User: The target is a RING-type domain-containing protein from Bdelloidea, possibly just one domain of it. How does this 68-residue minibinder sit on it?

Target: MHRYRDTQIFKKKSGQKIACPKCGLAGMKDDACTHMTCPTCSQLWCYFCGKKVEDCERARDGTNGIFDHNHNWNCNPNRCPMYFTQICDIDDRWPDDEEQCLVMFHRNRSLCLLREVYQKLGKERMDELDHHFNIISTCGFTLEEILNEDLTLIKYPDNIERSDDE

Starting design: MKSIGKISKEKLLEIAEEISAIYKALDYIMISRKHTGKASESQIKKFSELKSNFEKFEKFIEEALKKQ

Predicted starting complex, target first:
Amino acid sequence: MHRYRDTQIFKKKSGQKIACPKCGLAGMKDDACTHMTCPTCSQLWCYFCGKKVEDCERARDGTNGIFDHNHNWNCNPNRCPMYFTQICDIDDRWPDDEEQCLVMFHRNRSLCLLREVYQKLGKERMDELDHHFNIISTCGFTLEEILNEDLTLIKYPDNIERSDDE
Amino acid sequence: MKSIGKISKEKLLEIAEEISAIYKALDYIMISRKHTGKASESQIKKFSELKSNFEKFEKFIEEALKKQ
Repeated sequence: MHRYRDTQIFKKKSGQKIACPKCGLAGMKDDACTHMTCPTCSQLWCYFCGKKVEDCERARDGTNGIFDHNHNWNCNPNRCPMYFTQICDIDDRWPDDEEQCLVMFHRNRSLCLLREVYQKLGKERMDELDHHFNIISTCGFTLEEILNEDLTLIKYPDNIERSDDE
Repeated sequence: MKSIGKISKEKLLEIAEEISAIYKALDYIMISRKHTGKASESQIKKFSELKSNFEKFEKFIEEALKKQ
């Protein structure tokens, strides 16, 4: 179903979105499908939200497993698209190209992680560390991107208010 | 001027958590850029050096905690 890439130096604690939530094996998607099967432990998980299938909204009580997690994703923010390339159908910031979708997804996660660091440490402490370690210049982001960019991953159309929870 | 020897165990643990959070973010950024082909050789080298420095600093903090 999906390919893992060997990420030689990455530990299982590397960012949640790139590691199997059961065994910690690091892996990266190279296609638009958000379904992952861990080659080591066979865990099925959603790459978009990073959760095991049994922990995914709707999938845990559905009959179609992870596919139930994708049902009506475009009107339910707790569910995920099956394909990254579907997102542009409702959010025109997203490209329709597979590789560009993955770039955008990972850029968003990178900025979210850095923002969380800034929120945890505070700007003053982070500026001190950056002065010594050149963190920001190494990452290639600006402080404006990290602190102020709208990091909403999917902008749902107004008026989406559906719950299909049968 | 404050002595470094006055750093409490609680403060050292806080610093260790801060370094760990930064390390995880940098690690993710490098992995994702290598995967998507957006990392130049220069960027990969910069990331590797930065991670190494953070690992040394983290180990330094861990050793300081053992002496508490």

Model: Every structure and binding effect here is computed; no binder has been made or tested. On the binder's first helix, I22 rests against target L121, M126 and I135, I29 against S110 and L114, and Y28 hydrogen-bonds to H106. The binder's second helix covers target F133, I135 and T138. Each candidate is compared with the reference, the best design so far.

User: Tell me if T36->W compromises binding.

Model: Yes, severely, according to the prediction. Binder T36 touches target V103; tryptophan also reaches D30, E99, L102 and H106. The wider contact does not help, perhaps because the ring crowds a partly acidic site.

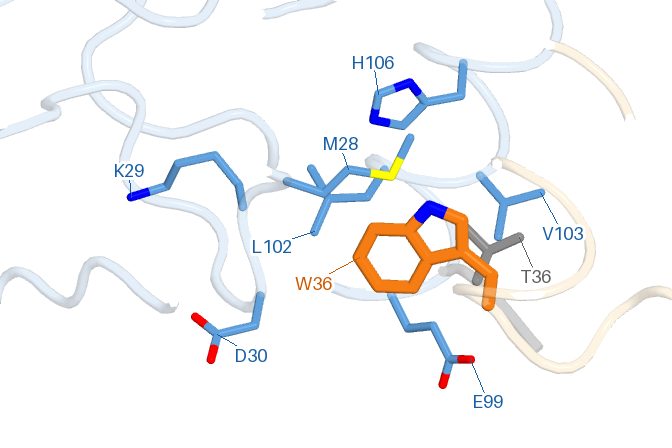
T36->W near target D30, E99 and V103, with the old side chain gray, the new one orange and target residues blue. Each close-up shows one of several predicted models, with close polar atoms joined by dashes; the discussion ignores those that don't recur across predictions.

User: True or false: I29->M weakens binding.

Model: True, predicted binding is far weaker. Isoleucine sits against target S110 and L114, while the methionine candidate finds no reliable placement. A compact, branched side chain may fit better than a long, flexible one.

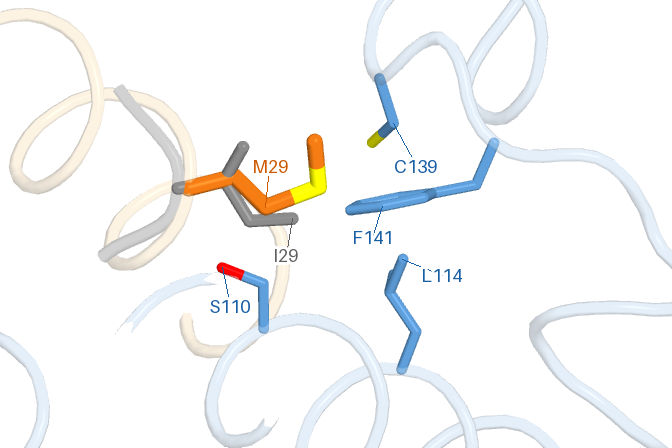
I29->M overlaid on the earlier pose, near target S110 and L114.

User: Briefly, what is the expected effect of I15->L?

Model: It is expected to enhance binding, and becomes the reference. Isoleucine grazes target R125; leucine grazes L129 too, and the binder shifts. Such faint contacts explain little, so the repositioning may matter more.

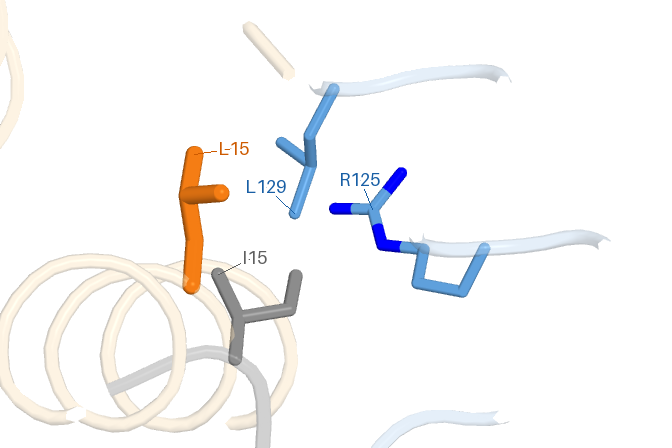
I15->L beside target R125 and L129.

User: Does I22->W compromise binding?

Model: Yes, the predicted loss is large. Isoleucine nestles among target L121, M126, L129 and I135, but with tryptophan no dependable pose emerges. The double ring is probably too big for this hydrophobic pocket.

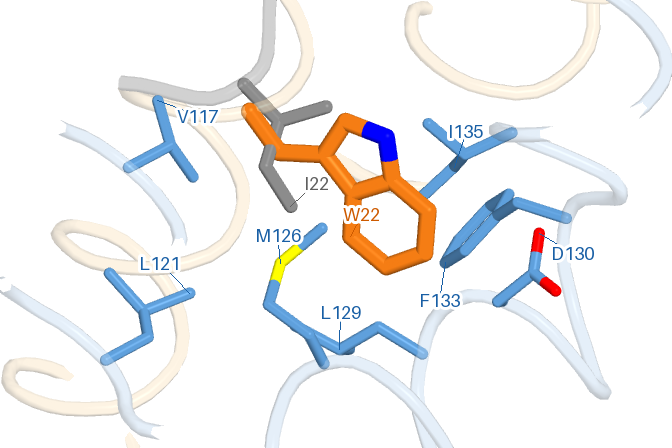
I22->W overlaid on the earlier pose, among target L121, M126, L129 and I135.

User: True or false: K38->R makes a weaker binder.

Model: False; predicted binding barely shifts. Arginine keeps this loop residue's contact with target V103 and adds a hydrogen bond to Q100, possibly too exposed to water to count for much. The reference keeps lysine.

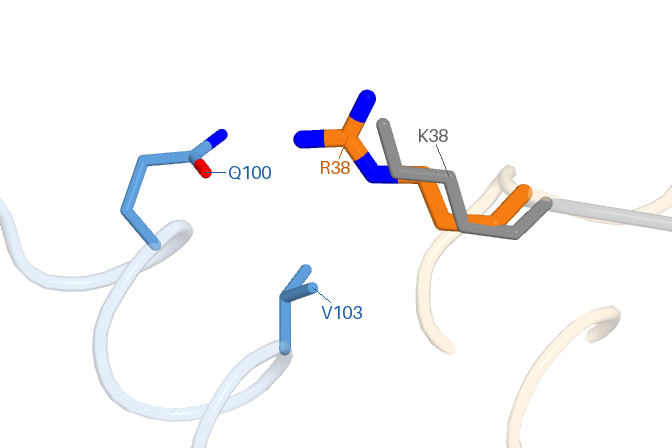
K38->R with target Q100 and V103.

User: What should I expect from M1->Y?

Model: Weaker predicted binding. Neither residue steadily touches the target from the binder's N-terminus. Elsewhere, binder Y28 loses target M28, and binder H35 loses its hydrogen bond to the K29 backbone. How the mutation causes this is unclear.

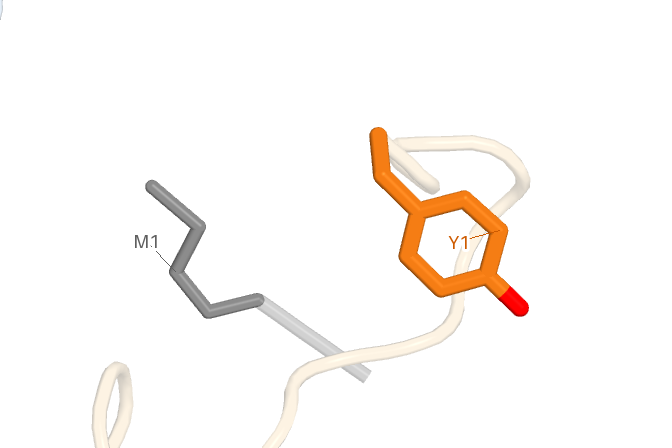
M1->Y, with the old binder overlaid on the new pose and no target residue near enough to draw.

User: Tell me whether R33->V harms binding.

Model: It does, greatly, in the prediction. Arginine hydrogen-bonds to the backbone of target C139; valine, short and nonpolar, makes no lasting contact. Binder I29 picks up C139, but that apparently cannot replace the polar anchor.

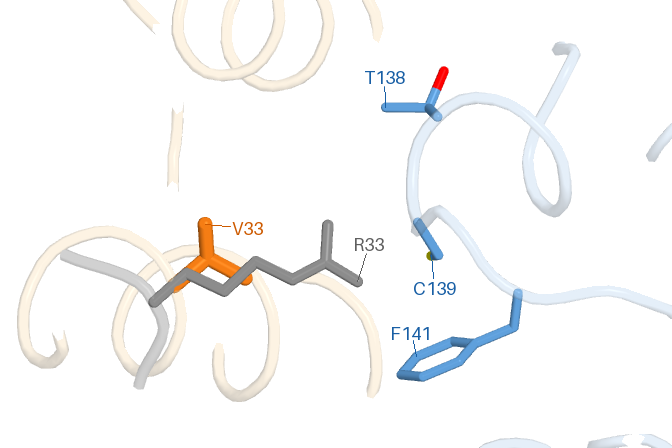
R33->V near target T138, C139 and F141.

User: True or false: D27->K weakens binding.

Model: True, modelled binding falls sharply. Neither aspartate in this reference nor lysine holds a steady target contact. Yet the binder moves, and its I22, Y28 and S32 lose target L121, I18 and H106, respectively. The charge reversal may act indirectly.

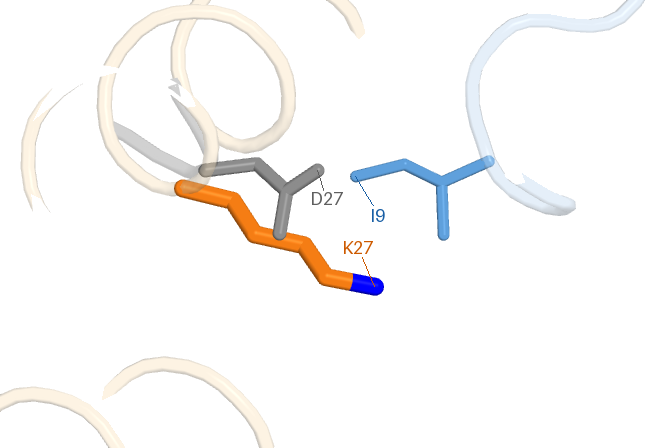
D27->K near target I9, with the old binder overlaid on the new pose.

User: In short, what does E18->Q do?

Model: Little change in binding is expected, so glutamate stays. Both residues lie against target L121 and R125, and the salt bridge with R125 becomes a hydrogen bond. A neutral polar partner seems sufficient.

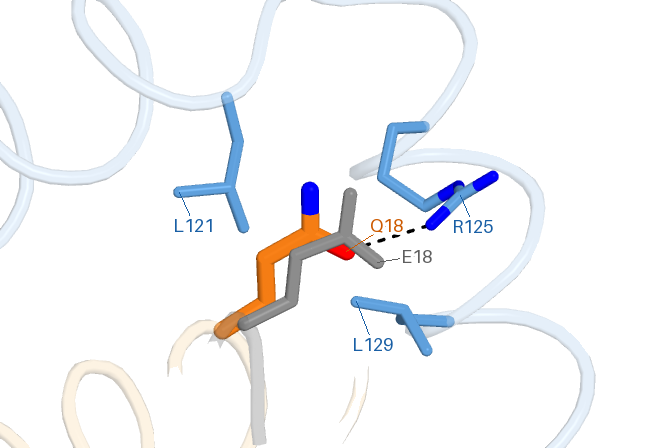
E18->Q beside target L121 and R125.

User: Is binding compromised by F54->M?

Model: No, it is predicted to remain about the same. Methionine meets target F133 from the second helix as phenylalanine does, suggesting that hydrophobic contact suffices without a ring. The reference is unchanged.

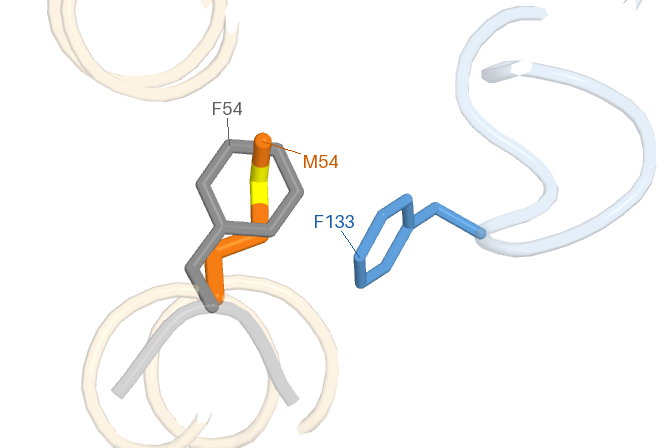
F54->M against target F133.

User: True or false: I29->M weakens binding now that the reference carries L15.

Model: True, the prediction is again far worse. Isoleucine still meets target S110 and L114, and methionine again yields no trustworthy pose. L15 does not rescue it.

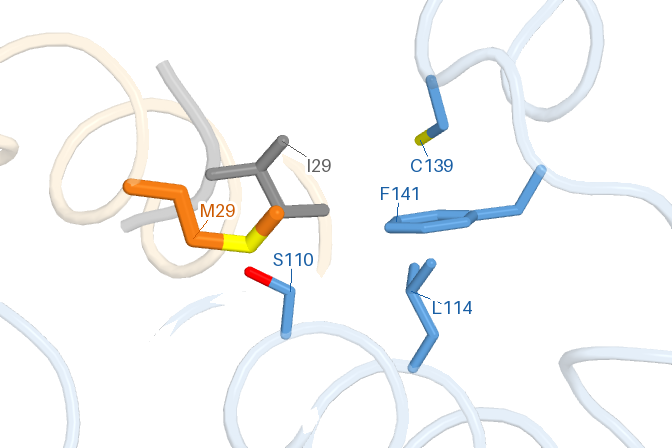
I29->M laid onto the reference pose, near target S110 and L114.

User: What is the expected effect of I22->L?

Model: Much weaker binding is expected. Leucine retains target M126 and I135 but trades L121 and L129 for V117, while binder Y28 loses target M28. The two side chains are equal in size, so the pocket seems to select for shape.

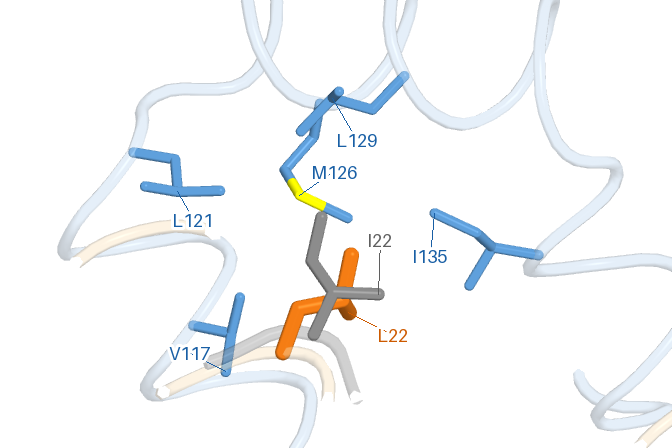
I22->L among target V117, L121, M126, L129 and I135.

User: Tell me if F57->T compromises binding.

Model: It doesn't; predicted binding strengthens, and this candidate becomes the reference. Threonine still touches target F133, while binder E18 gains L129, L26 gains C139 and I29 gains F141. Removing bulk from the second helix may let the first settle closer.

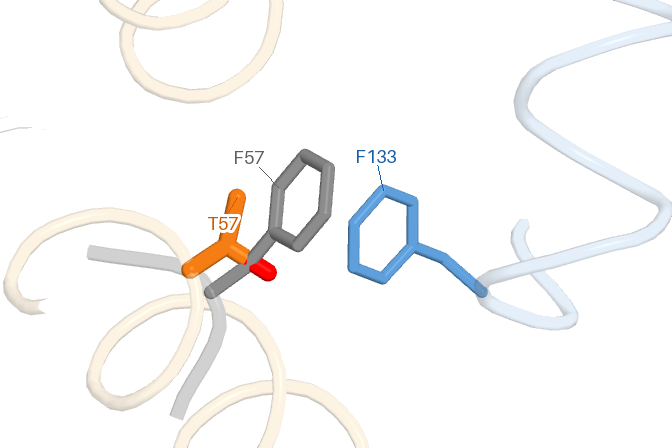
F57->T against target F133.

User: True or false: I29->Y gives a weaker binder.

Model: True, far weaker by prediction. Tyrosine keeps target F141, reaches R107 and hydrogen-bonds to S110 through backbone, but gives up L114. The binder shifts: despite new contacts elsewhere, its E18 no longer packs against R125 or L129, nor its I22 against L121. The ring probably pushes the helix out of place.

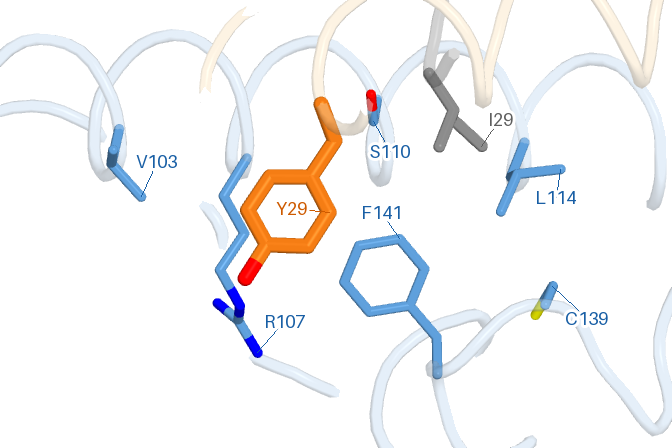
I29->Y near target R107, S110, L114 and F141.

User: What is the short answer on A25->V?

Model: No real effect on binding is expected, so alanine stays. Valine adds target L114 to the existing L113 contact, but binder I22 loses L121 and H35 loses its packing with K29. The gain and losses may cancel.

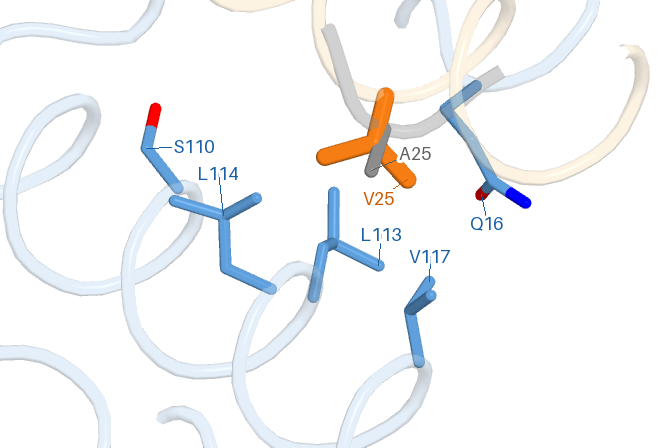
A25->V beside target L113 and L114.

User: Does I22->Y harm binding?

Model: Yes, it is predicted to suffer greatly. Tyrosine keeps target L121, M126 and L129 but swaps I135 for V117. The binder moves, its E18, I19 and L26 losing L129, F133 and C139, respectively. As with tryptophan and leucine, the shape seems ill-suited to the pocket.

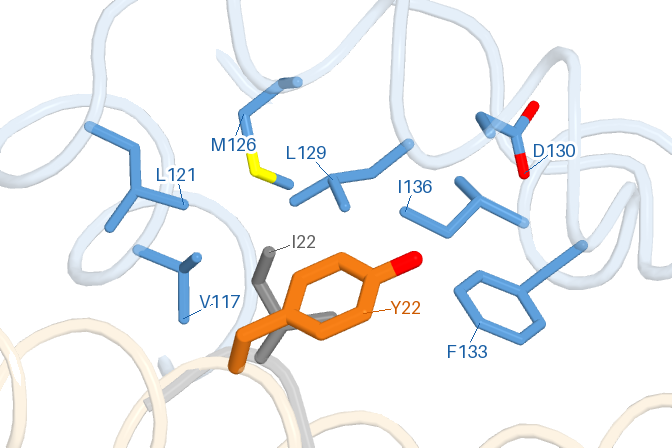
I22->Y among target V117, L121, M126 and L129.

User: True or false: I19->Y weakens binding.

Model: True, with a large predicted drop. Both residues touch target F133. Binder I31 gains I18, but L26 loses C139, I29 loses F141, and K46 loses its hydrogen bond to S137. Extra bulk beside F133 may pry these contacts apart.

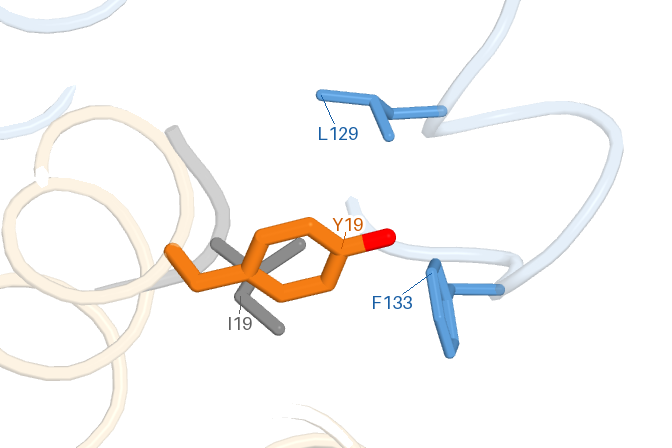
I19->Y near target L129 and F133.

User: Which design comes out best?

Model: The one carrying I15->L/F57->T, predicted to bind far better than the start, with a confidently modelled interface.

Final design: MKSIGKISKEKLLELAEEISAIYKALDYIMISRKHTGKASESQIKKFSELKSNFEKTEKFIEEALKKQ

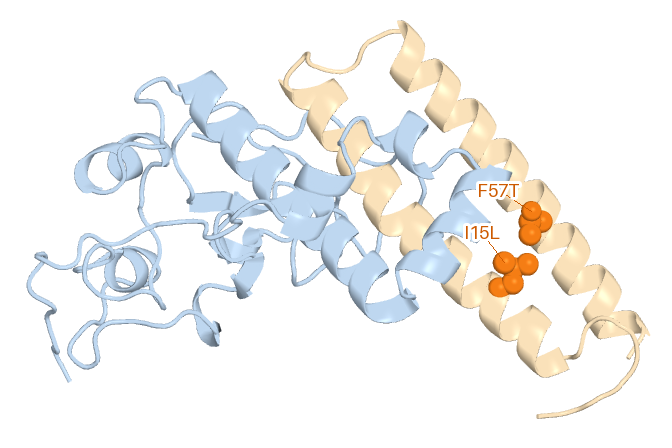
The whole final complex, with the target pale blue, the binder pale orange and the side chains that differ from the start as orange spheres.

User: So what does this target want from a binder?

Model: The predictions favor closely fitted hydrophobic side chains on the first helix: isoleucine at binder position 22 for the target's L121, M126, L129 and I135 pocket, and at 29 for S110, L114 and F141. Every replacement tried at either fares far worse. They also favor binder R33 for its hydrogen bond to the C139 backbone. Binder Y28 and H35 hydrogen-bond to target H106 and the K29 backbone, though no candidate probes them directly.

At the binder's edges, leucine is preferred at 15 and the smaller threonine at 57. There is room for glutamate or glutamine at 18, alanine or valine at 25, lysine or arginine at 38, and phenylalanine or methionine at 54.

The predictions argue against large aromatics at binder positions 19, 22, 29 and 36, and against lysine at 27 or tyrosine at 1, even without steady contact there. They favor a shape that keeps the whole helix seated over extra contacts from any one side chain.